# Substitutions in a minibinder against a Terricaulis DUF2383 protein

The target, a DUF2383 domain-containing protein from Terricaulis: MATRYADIPVLNHIATILTDARRLYHRAARLADDDRDVVNRIELTLGERSMLLTEIQERMRTLGEPPKPNGSMLGAAHMAFLDVRSVFERDVKSALVEVSRGEKYLSDELRKAMRREDVSADTRAFLGVVLDRIVSGEMRFAGKREEVEHRAL

The starting design, an 83-residue minibinder: SSKENEALREAFSALAEFFPDSEVKEKLAPAVKAAENGKIDEVIEDLKKILERLKKNGEDNEENRMMIDILESLIEILEKRAQ

Backbone model:
């Protein structure tokens, strides 16, 4: 029971994704730099993900393990791809697609973590709060992606 | 341009770290050189082979699906430039 919990590895995995998401969303905002409304929406999301990362790191400390510094190889590849895109062509549609891609990956991994039998009830409840805040935050993009697509760029 | 080549080199280096398979790494070094020499079609062909391998042999998980999306987007960007 208590000696078998995977809380720390799970929290660290989510923290890694959030670390990547912050770096990704910073880059995505620069792709959309000619649309202040989109930049603002991305920056608010970036700030919210930074707060979530801090909360996960605090929980890891409470569980007795310091958080490990890092992003992932997937995140590094994703960021490098955005750097290629920024050199070849910047557009606001691409920025929104990439934020959506990052948010979907994060939410899917959170749902997977919450389904694990080896995660404690307290950590599962905490992850549920994190997921709720992510899903609620996605509403700031409601309709905006479709509006930008109608600009045909 | 040198900025384009640098960005591609960074991207291929990051891809090499994601794919520890030596076959992928062997394809990435020539791809960077091909890009520097203006041989974008060769780079596109090599990326398509890596993409097909990942689709056929890769584990069906969110990480691999995201990498597939990234590779497809990168190929699309390069195909536009090659025209």
């Amino acid at each position: 029971m208590a000696t078998r919990y995977a809380d720390i590895p799970v929290l660290n995995h989510i923290a890694t994704i959030l670390t990547d998401a912050r770096r990704l969303y910073h880059r995505a905002a620069r792709l959309a730099d000619d649309d202040r409304d989109v930049v603002n929406r991305i920056e608010l999301t970036l700030g919210e993900r930074s707060m979530l990362l801090t909360e996960i790191q605090e929980r890891m400390r409470t569980l007795g393990e310091p958080p490990k510094p890092n992003g992932s190889m997937l995140g590094a590849a994703h960021m490098a791809f955005l750097d290629v895109r920024s050199v070849f062509e910047r557009d606001v549609k691409s920025a929104l697609v990439e934020v959506s891609r990052g948010e979907k990956y994060l939410s899917d991994e959170l749902r997977k973590a919450m389904r694990r039998e080896d995660v404690s009830a307290d950590t599962r409840a905490f992850l549920g709060v994190v997921l709720d805040r992510i899903v609620s935050g996605e509403m700031r993009f409601a309709g905006k992606r479709e509006e930008v697509e109608h600009r045909a760029l | 341009s040198s900025k384009e080549n640098e960005a591609l080199r960074e991207a291929f280096s990051a891809l090499a770290e994601f794919f520890p398979d030596s076959e992928v790494k062997e394809k990435l070094a020539p791809a960077v050189k091909a890009a520097e020499n203006g041989k974008i079609d060769e780079v596109i062909e090599d990326l398509k082979k890596i993409l097909e391998r990942l689709k056929k042999n890769g584990e069906d998980n969110e990480e691999n699906r995201m990498m597939i999306d990234i590779l497809e987007s990168l190929i699309e960007i390069l195909e536009k430039r090659a025209q």

The site is mostly helical. One stretch of the target, from Met73 to Phe88, is largely nonpolar but includes His78 and Arg85, and leads into a loop at Glu89. Beside it lies a more polar stretch bearing Glu98, Arg101, Tyr105, Asp108, Glu109 and Lys112. The binder faces this surface with helices 1 and 4.

Nothing here is measured in a lab: the structures are predicted, and each effect is judged from the modelled interface. Each design is made from, and compared with, the best one so far, called the template.

## Met66→Ala

Binder Met66, on helix 4, lies against target Leu74, His78, Arg101 and Tyr105. Shortening it to alanine is predicted to diminish binding, and the starting design remains the template. The variant cannot be placed reliably on the target. Methionine spans both stretches of the site, so alanine probably leaves a gap between them.

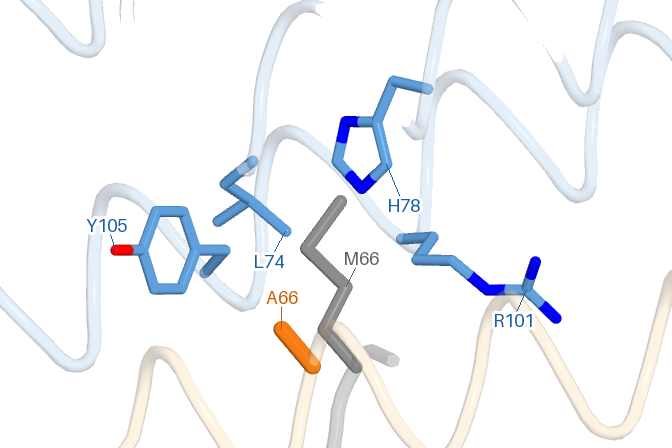
Met66→Ala, with the old side chain in gray, the new one in orange, and target Leu74, His78, Arg101 and Tyr105 in blue. Each close-up shows one of several predicted models, with close polar atoms joined by dashes; the text counts only contacts that most of the models share.

## Ala14→Leu

On helix 1, leucine replaces binder Ala14, which rests on target Ala77. The predicted effect is negative, so alanine stays. The modelled arrangement is too uncertain for its contacts to explain why.

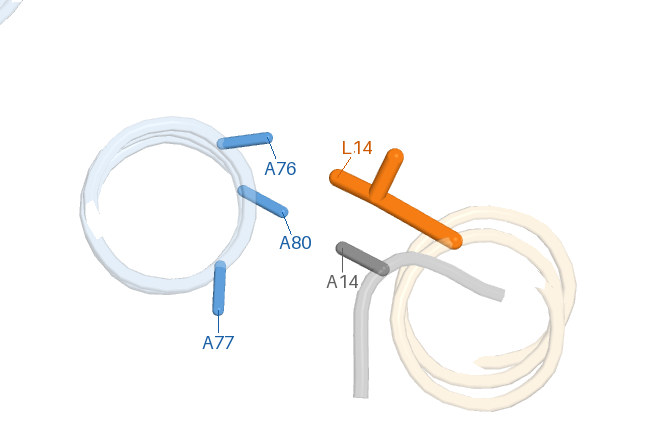
Ala14→Leu laid onto the earlier design's pose, near target Ala76, Ala77 and Ala80.

## Glu62→Asn

Binder Glu62, on helix 4, touches target Tyr105 and Asp108, bringing its negative charge close to the aspartate's. Asparagine here is predicted to boost binding greatly, and this design becomes the template. Asn62 keeps those neighbours and adds a hydrogen bond to target Glu109. The neutral amide likely suits this acidic patch because it removes repulsion and can donate a hydrogen bond, which a carboxylate cannot.

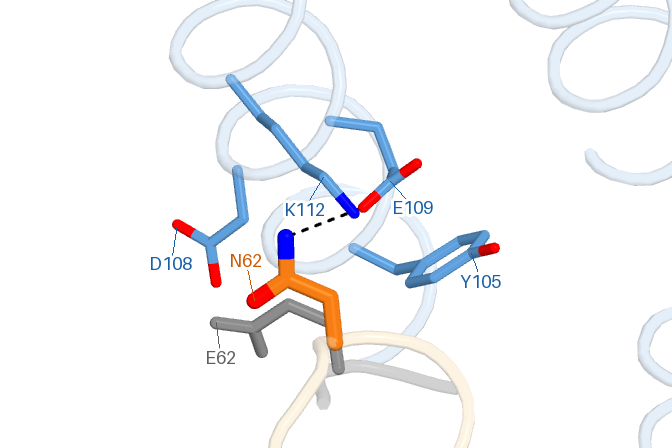
Glu62→Asn beside target Tyr105, Asp108, Glu109 and Lys112.

## Ala14→Leu with Asn62

The leucine substitution recurs in the new template, where binder Ala14 still meets target Ala77. Predicted binding is essentially unchanged, and leucine is not adopted. Leu14 touches target Ala76 instead. Elsewhere, binder Glu17 reaches target Met73 and binder Ile70 reaches target Arg101, while binder Met67 leaves target Leu74. The interface with Asn62 may be better able to absorb the extra bulk.

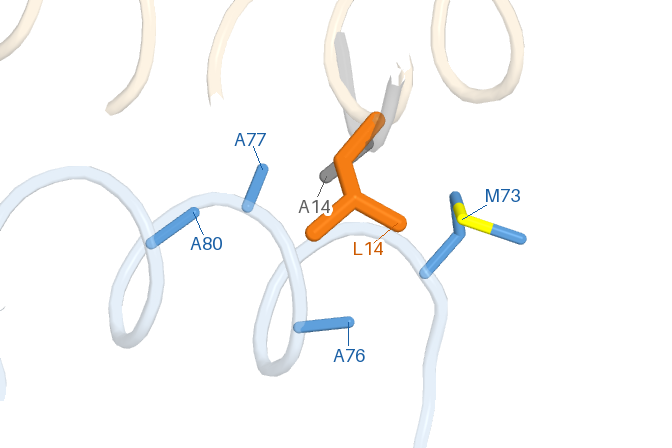
Ala14→Leu with target Met73, Ala76, Ala77 and Ala80.

## Asn62→Lys

Lysine takes the place of binder Asn62, which contacts target Tyr105 and Asp108 and hydrogen-bonds to Glu109. Predicted binding is sharply reduced, so the template keeps asparagine. No dependable model of the complex emerges. Although a positive charge looks complementary to this patch, lysine may be too long and flexible to reproduce the amide's fit.

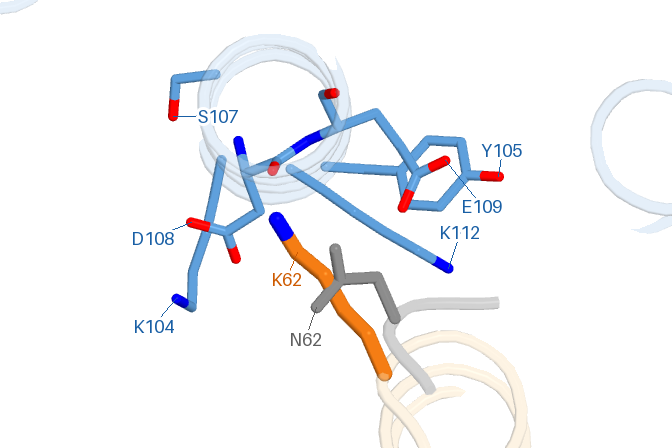
Asn62→Lys laid onto the earlier design's pose, near target Tyr105, Asp108, Glu109 and Lys112.

## Ser73→Tyr

Binder Ser73, on helix 4, sits against target Phe81 and hydrogen-bonds to target Arg101. With tyrosine there, the predicted effect is strongly negative, and the substitution is dropped. The binder's placement becomes uncertain, plausibly because a large ring cannot fit the space that serine occupies.

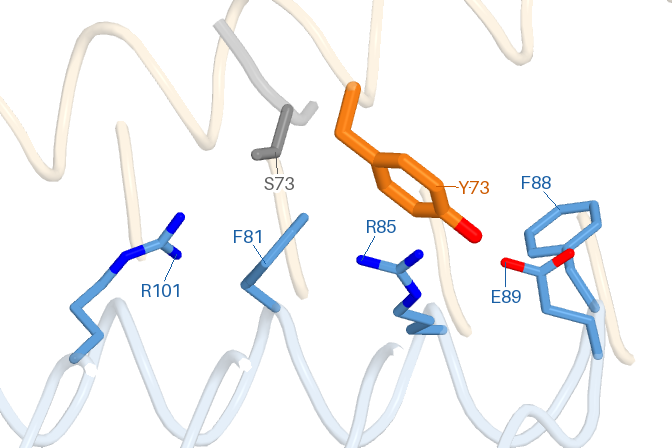
Ser73→Tyr among target Phe81, Arg85, Phe88, Glu89 and Arg101.

## Ala14→Asn

This design puts a polar amide in place of binder Ala14, opposite target Ala77. It is predicted to diminish binding greatly and is set aside. Asn14 finds no lasting partner, and contacts change along helix 1: binder Ala7 trades target Val84 for Val87, and binder Phe18 trades target Leu74 for Ala76. Asparagine probably fits poorly against a methyl group that offers it no hydrogen bond.

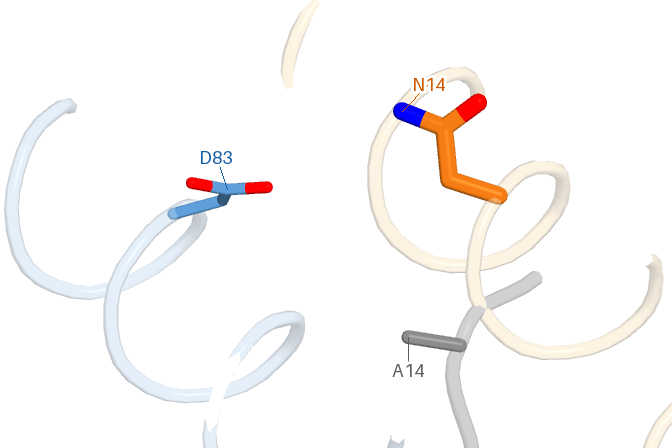
Ala14→Asn with target Asp83, the old binder laid onto the new pose.

## Asp69→Gly

Binder Asp69, on helix 4, forms a salt bridge with target Arg101 in the starting design but simply rests against it in the template. With glycine, predicted binding is improved, and the substitution joins Asn62 in the template. Gly69 only grazes Arg101, but binder Ile70 now contacts that arginine, and binder Glu17 meets target Met73. Removing the side chain may let the surfaces settle closer, outweighing glycine's usual cost in a helix.

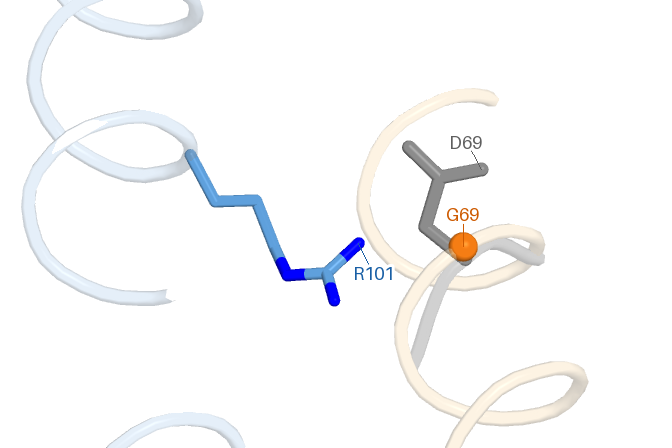
Asp69→Gly next to target Arg101.

## Gly69→Phe

Binder Gly69, in glancing contact with target Arg101, becomes phenylalanine. The predicted effect is negative and large, so glycine is retained. The model gives no trustworthy arrangement to inspect, but a ring crowding Arg101 would agree with the earlier gain from removing aspartate.

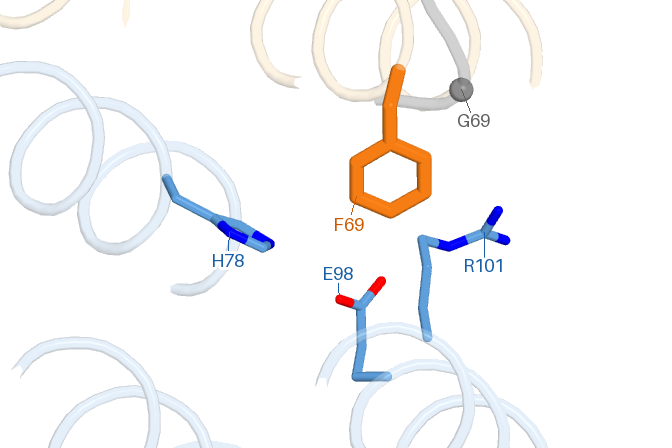
Gly69→Phe near target His78, Glu98 and Arg101.

## Ala11→Val

Valine replaces binder Ala11, which touches target Ala80 from helix 1. Predicted binding stays about the same, and the template stands. Val11 extends to target Phe81 and Val84, but binder Leu8 loses Val84 and binder Glu17 loses target Met73. The added packing seems to displace existing packing, for no net gain.

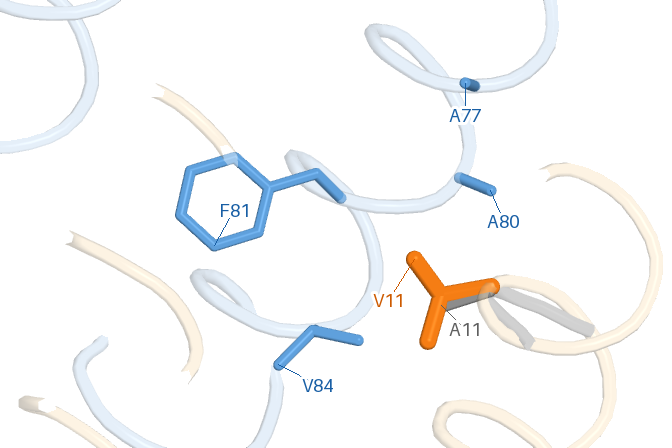
Ala11→Val facing target Ala77, Ala80, Phe81 and Val84.

## Phe18→Glu

Binder Phe18, on helix 1, covers target Met73 and Leu74. Exchanging it for glutamate is predicted to diminish binding severely, and phenylalanine stays. The binder shifts, with Glu18 lying against target Ala76 and Ala77, while binder Ala7 and Ala14 lose their target partners. A carboxylate is presumably a poor match for this nonpolar patch, where it would shed water without compensation.

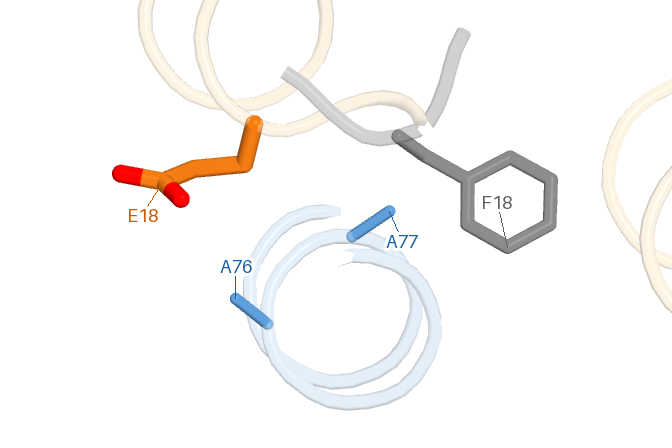
Phe18→Glu with target Ala76 and Ala77, the old binder laid onto the new pose.

## Glu4→Asp

Near the start of helix 1, binder Glu4 leans on target Val87 and Phe88. Aspartate keeps the charge on a shorter side chain. Predicted binding is reduced, and the substitution is not kept. Asp4 touches the same residues, but binder Ala7 loses target Val84 and binder Glu17 loses target Met73. Glutamate's extra methylene may pack better here, though the local contacts do not settle the matter.

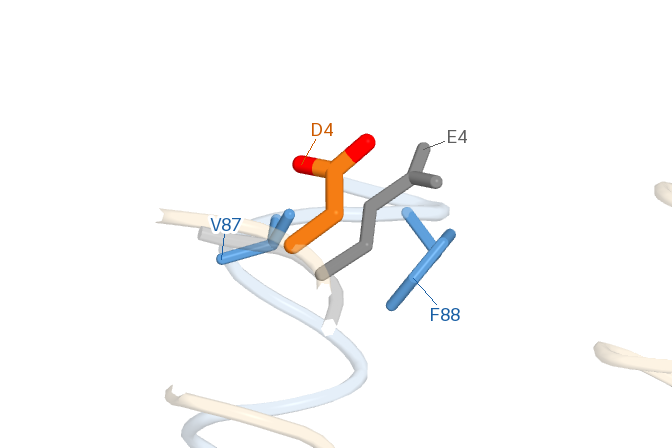
Glu4→Asp beside target Val87 and Phe88.

## Ile70→Trp

Binder Ile70, in the middle of helix 4, contacts target His78, Phe81 and Arg101. For tryptophan the predicted effect is negative, leaving the template as it is. Trp70 keeps these partners and adds target Leu74 and Ala77, and binder Glu63 gains a hydrogen bond to target Tyr105. However, binder Leu74 and Ile77 lose target Phe81. The larger ring probably props its neighbours away from the surface, costing more than it adds.

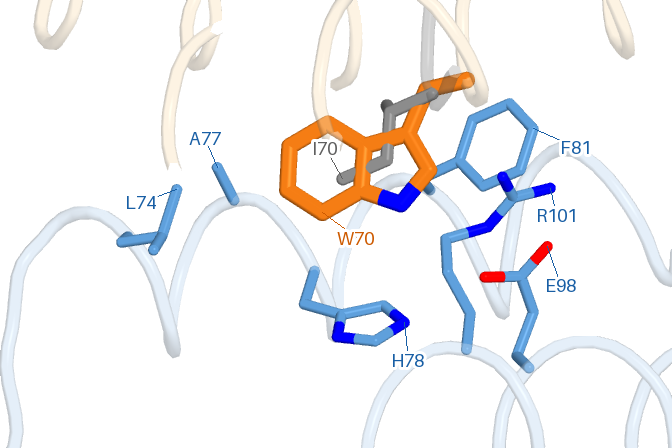
Ile70→Trp among target Leu74, Ala77, His78, Phe81 and Arg101.

## Phe18→Met

Methionine, also nonpolar, replaces the binder's Phe18 ring over target Met73 and Leu74. Predicted binding is greatly reduced, so Phe18 remains. Met18 holds only Met73, and binder Ala14 parts from target Ala77. Together with the glutamate result, this suggests that the position needs the ring's breadth and rigidity as well as its nonpolar character.

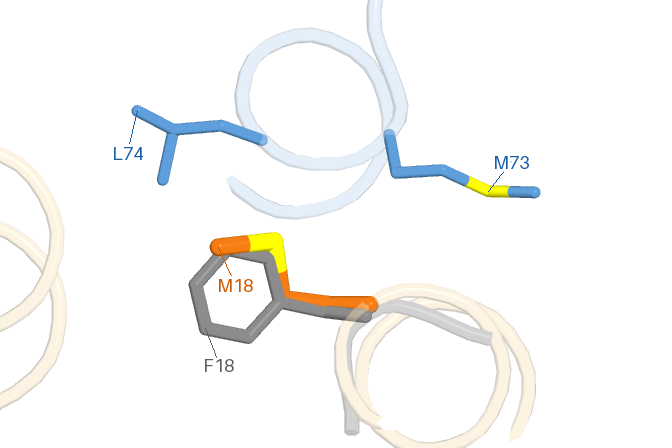
Phe18→Met with target Met73 and Leu74.

## Ser73→Asp

Binder Ser73, still touching target Phe81 and hydrogen-bonded to target Arg101, becomes aspartate. The predicted effect is positive, and Asp73 enters the template alongside Asn62 and Gly69. It stays against Phe81 and forms salt bridges with target Arg85 and Arg101. These attractions apparently outweigh the nearby negative charge of target Glu98, and aspartate seems compact enough to fit where tyrosine does not.

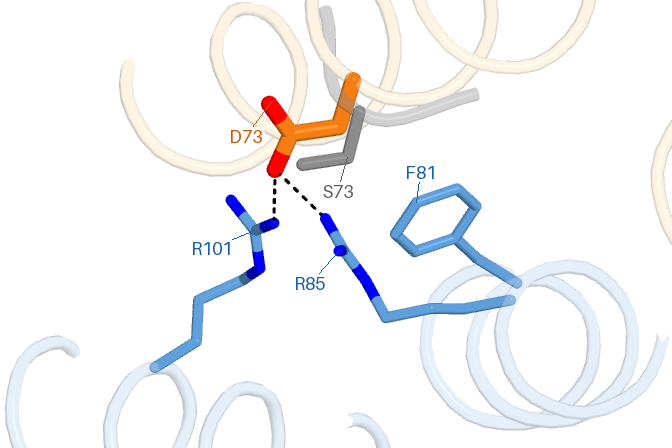
Ser73→Asp with target Phe81, Arg85 and Arg101.

## Val43→Ile

Binder Val43 lies on helix 3 and makes no consistent contact with the target. With isoleucine, the predicted effect is roughly neutral, and the template keeps valine. Ile43 also stays clear of the target, which likely explains why this conservative substitution matters little.

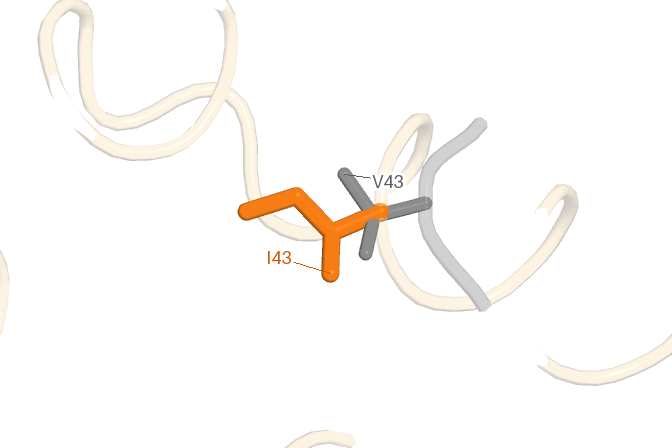
Val43→Ile, with no target residue near enough to be drawn.

## Ile77→Val

Binder Ile77, further along helix 4, nestles among target Phe81, Arg85, Phe88 and Glu89. Trimming it to valine is predicted to diminish binding, so isoleucine is kept. Val77 reaches only Phe88 and Glu89, and binder Asp73 loses its salt bridge to Arg85. Isoleucine's extra carbon may both fill the space by Phe81 and hold Arg85 in position.

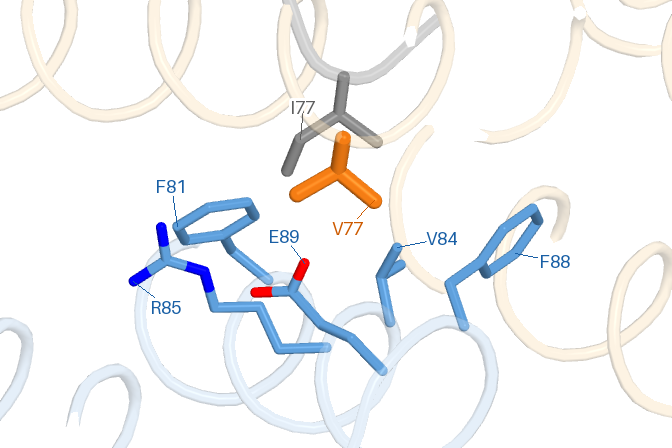
Ile77→Val among target Phe81, Val84, Arg85, Phe88 and Glu89.

## Glu62→Asn + Asp69→Gly + Ser73→Asp

The best design overall carries these three substitutions, all on helix 4. Its predicted binding is greatly improved over the starting design, and its interface is modelled with confidence.

Its sequence: SSKENEALREAFSALAEFFPDSEVKEKLAPAVKAAENGKIDEVIEDLKKILERLKKNGEDNNENRMMIGILEDLIEILEKRAQ

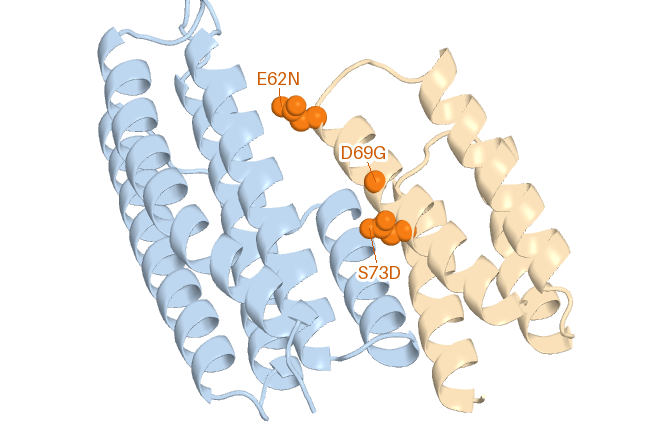
The whole final complex, with the target in pale blue, the binder in pale orange and the side chains that differ from the start as orange spheres.

## What this target wants from a binder

The predictions favor a closely fitted nonpolar surface. On binder helix 4, Met66 spans target Leu74 and Tyr105, while Ile70 and Ile77 flank target Phe81. On helix 1, they favor aromatic Phe18 over target Met73 and Leu74, small Ala14 opposite target Ala77, and glutamate over aspartate at position 4. Binder position 11 accepts alanine or valine.

At the charged parts of the site, the predictions favor compact side chains: a neutral amide at binder position 62 beside target Asp108 and Glu109, aspartate at 73 between target Arg85 and Arg101, and glycine at 69 next to Arg101.

They disfavor large rings at binder positions 69, 70 and 73, glutamate or lysine at 62, asparagine at 14, loss of the ring at 18, and shorter side chains at 66 and 77. A larger residue that touches more of the target can bring no predicted benefit when its neighbours lose their own contacts.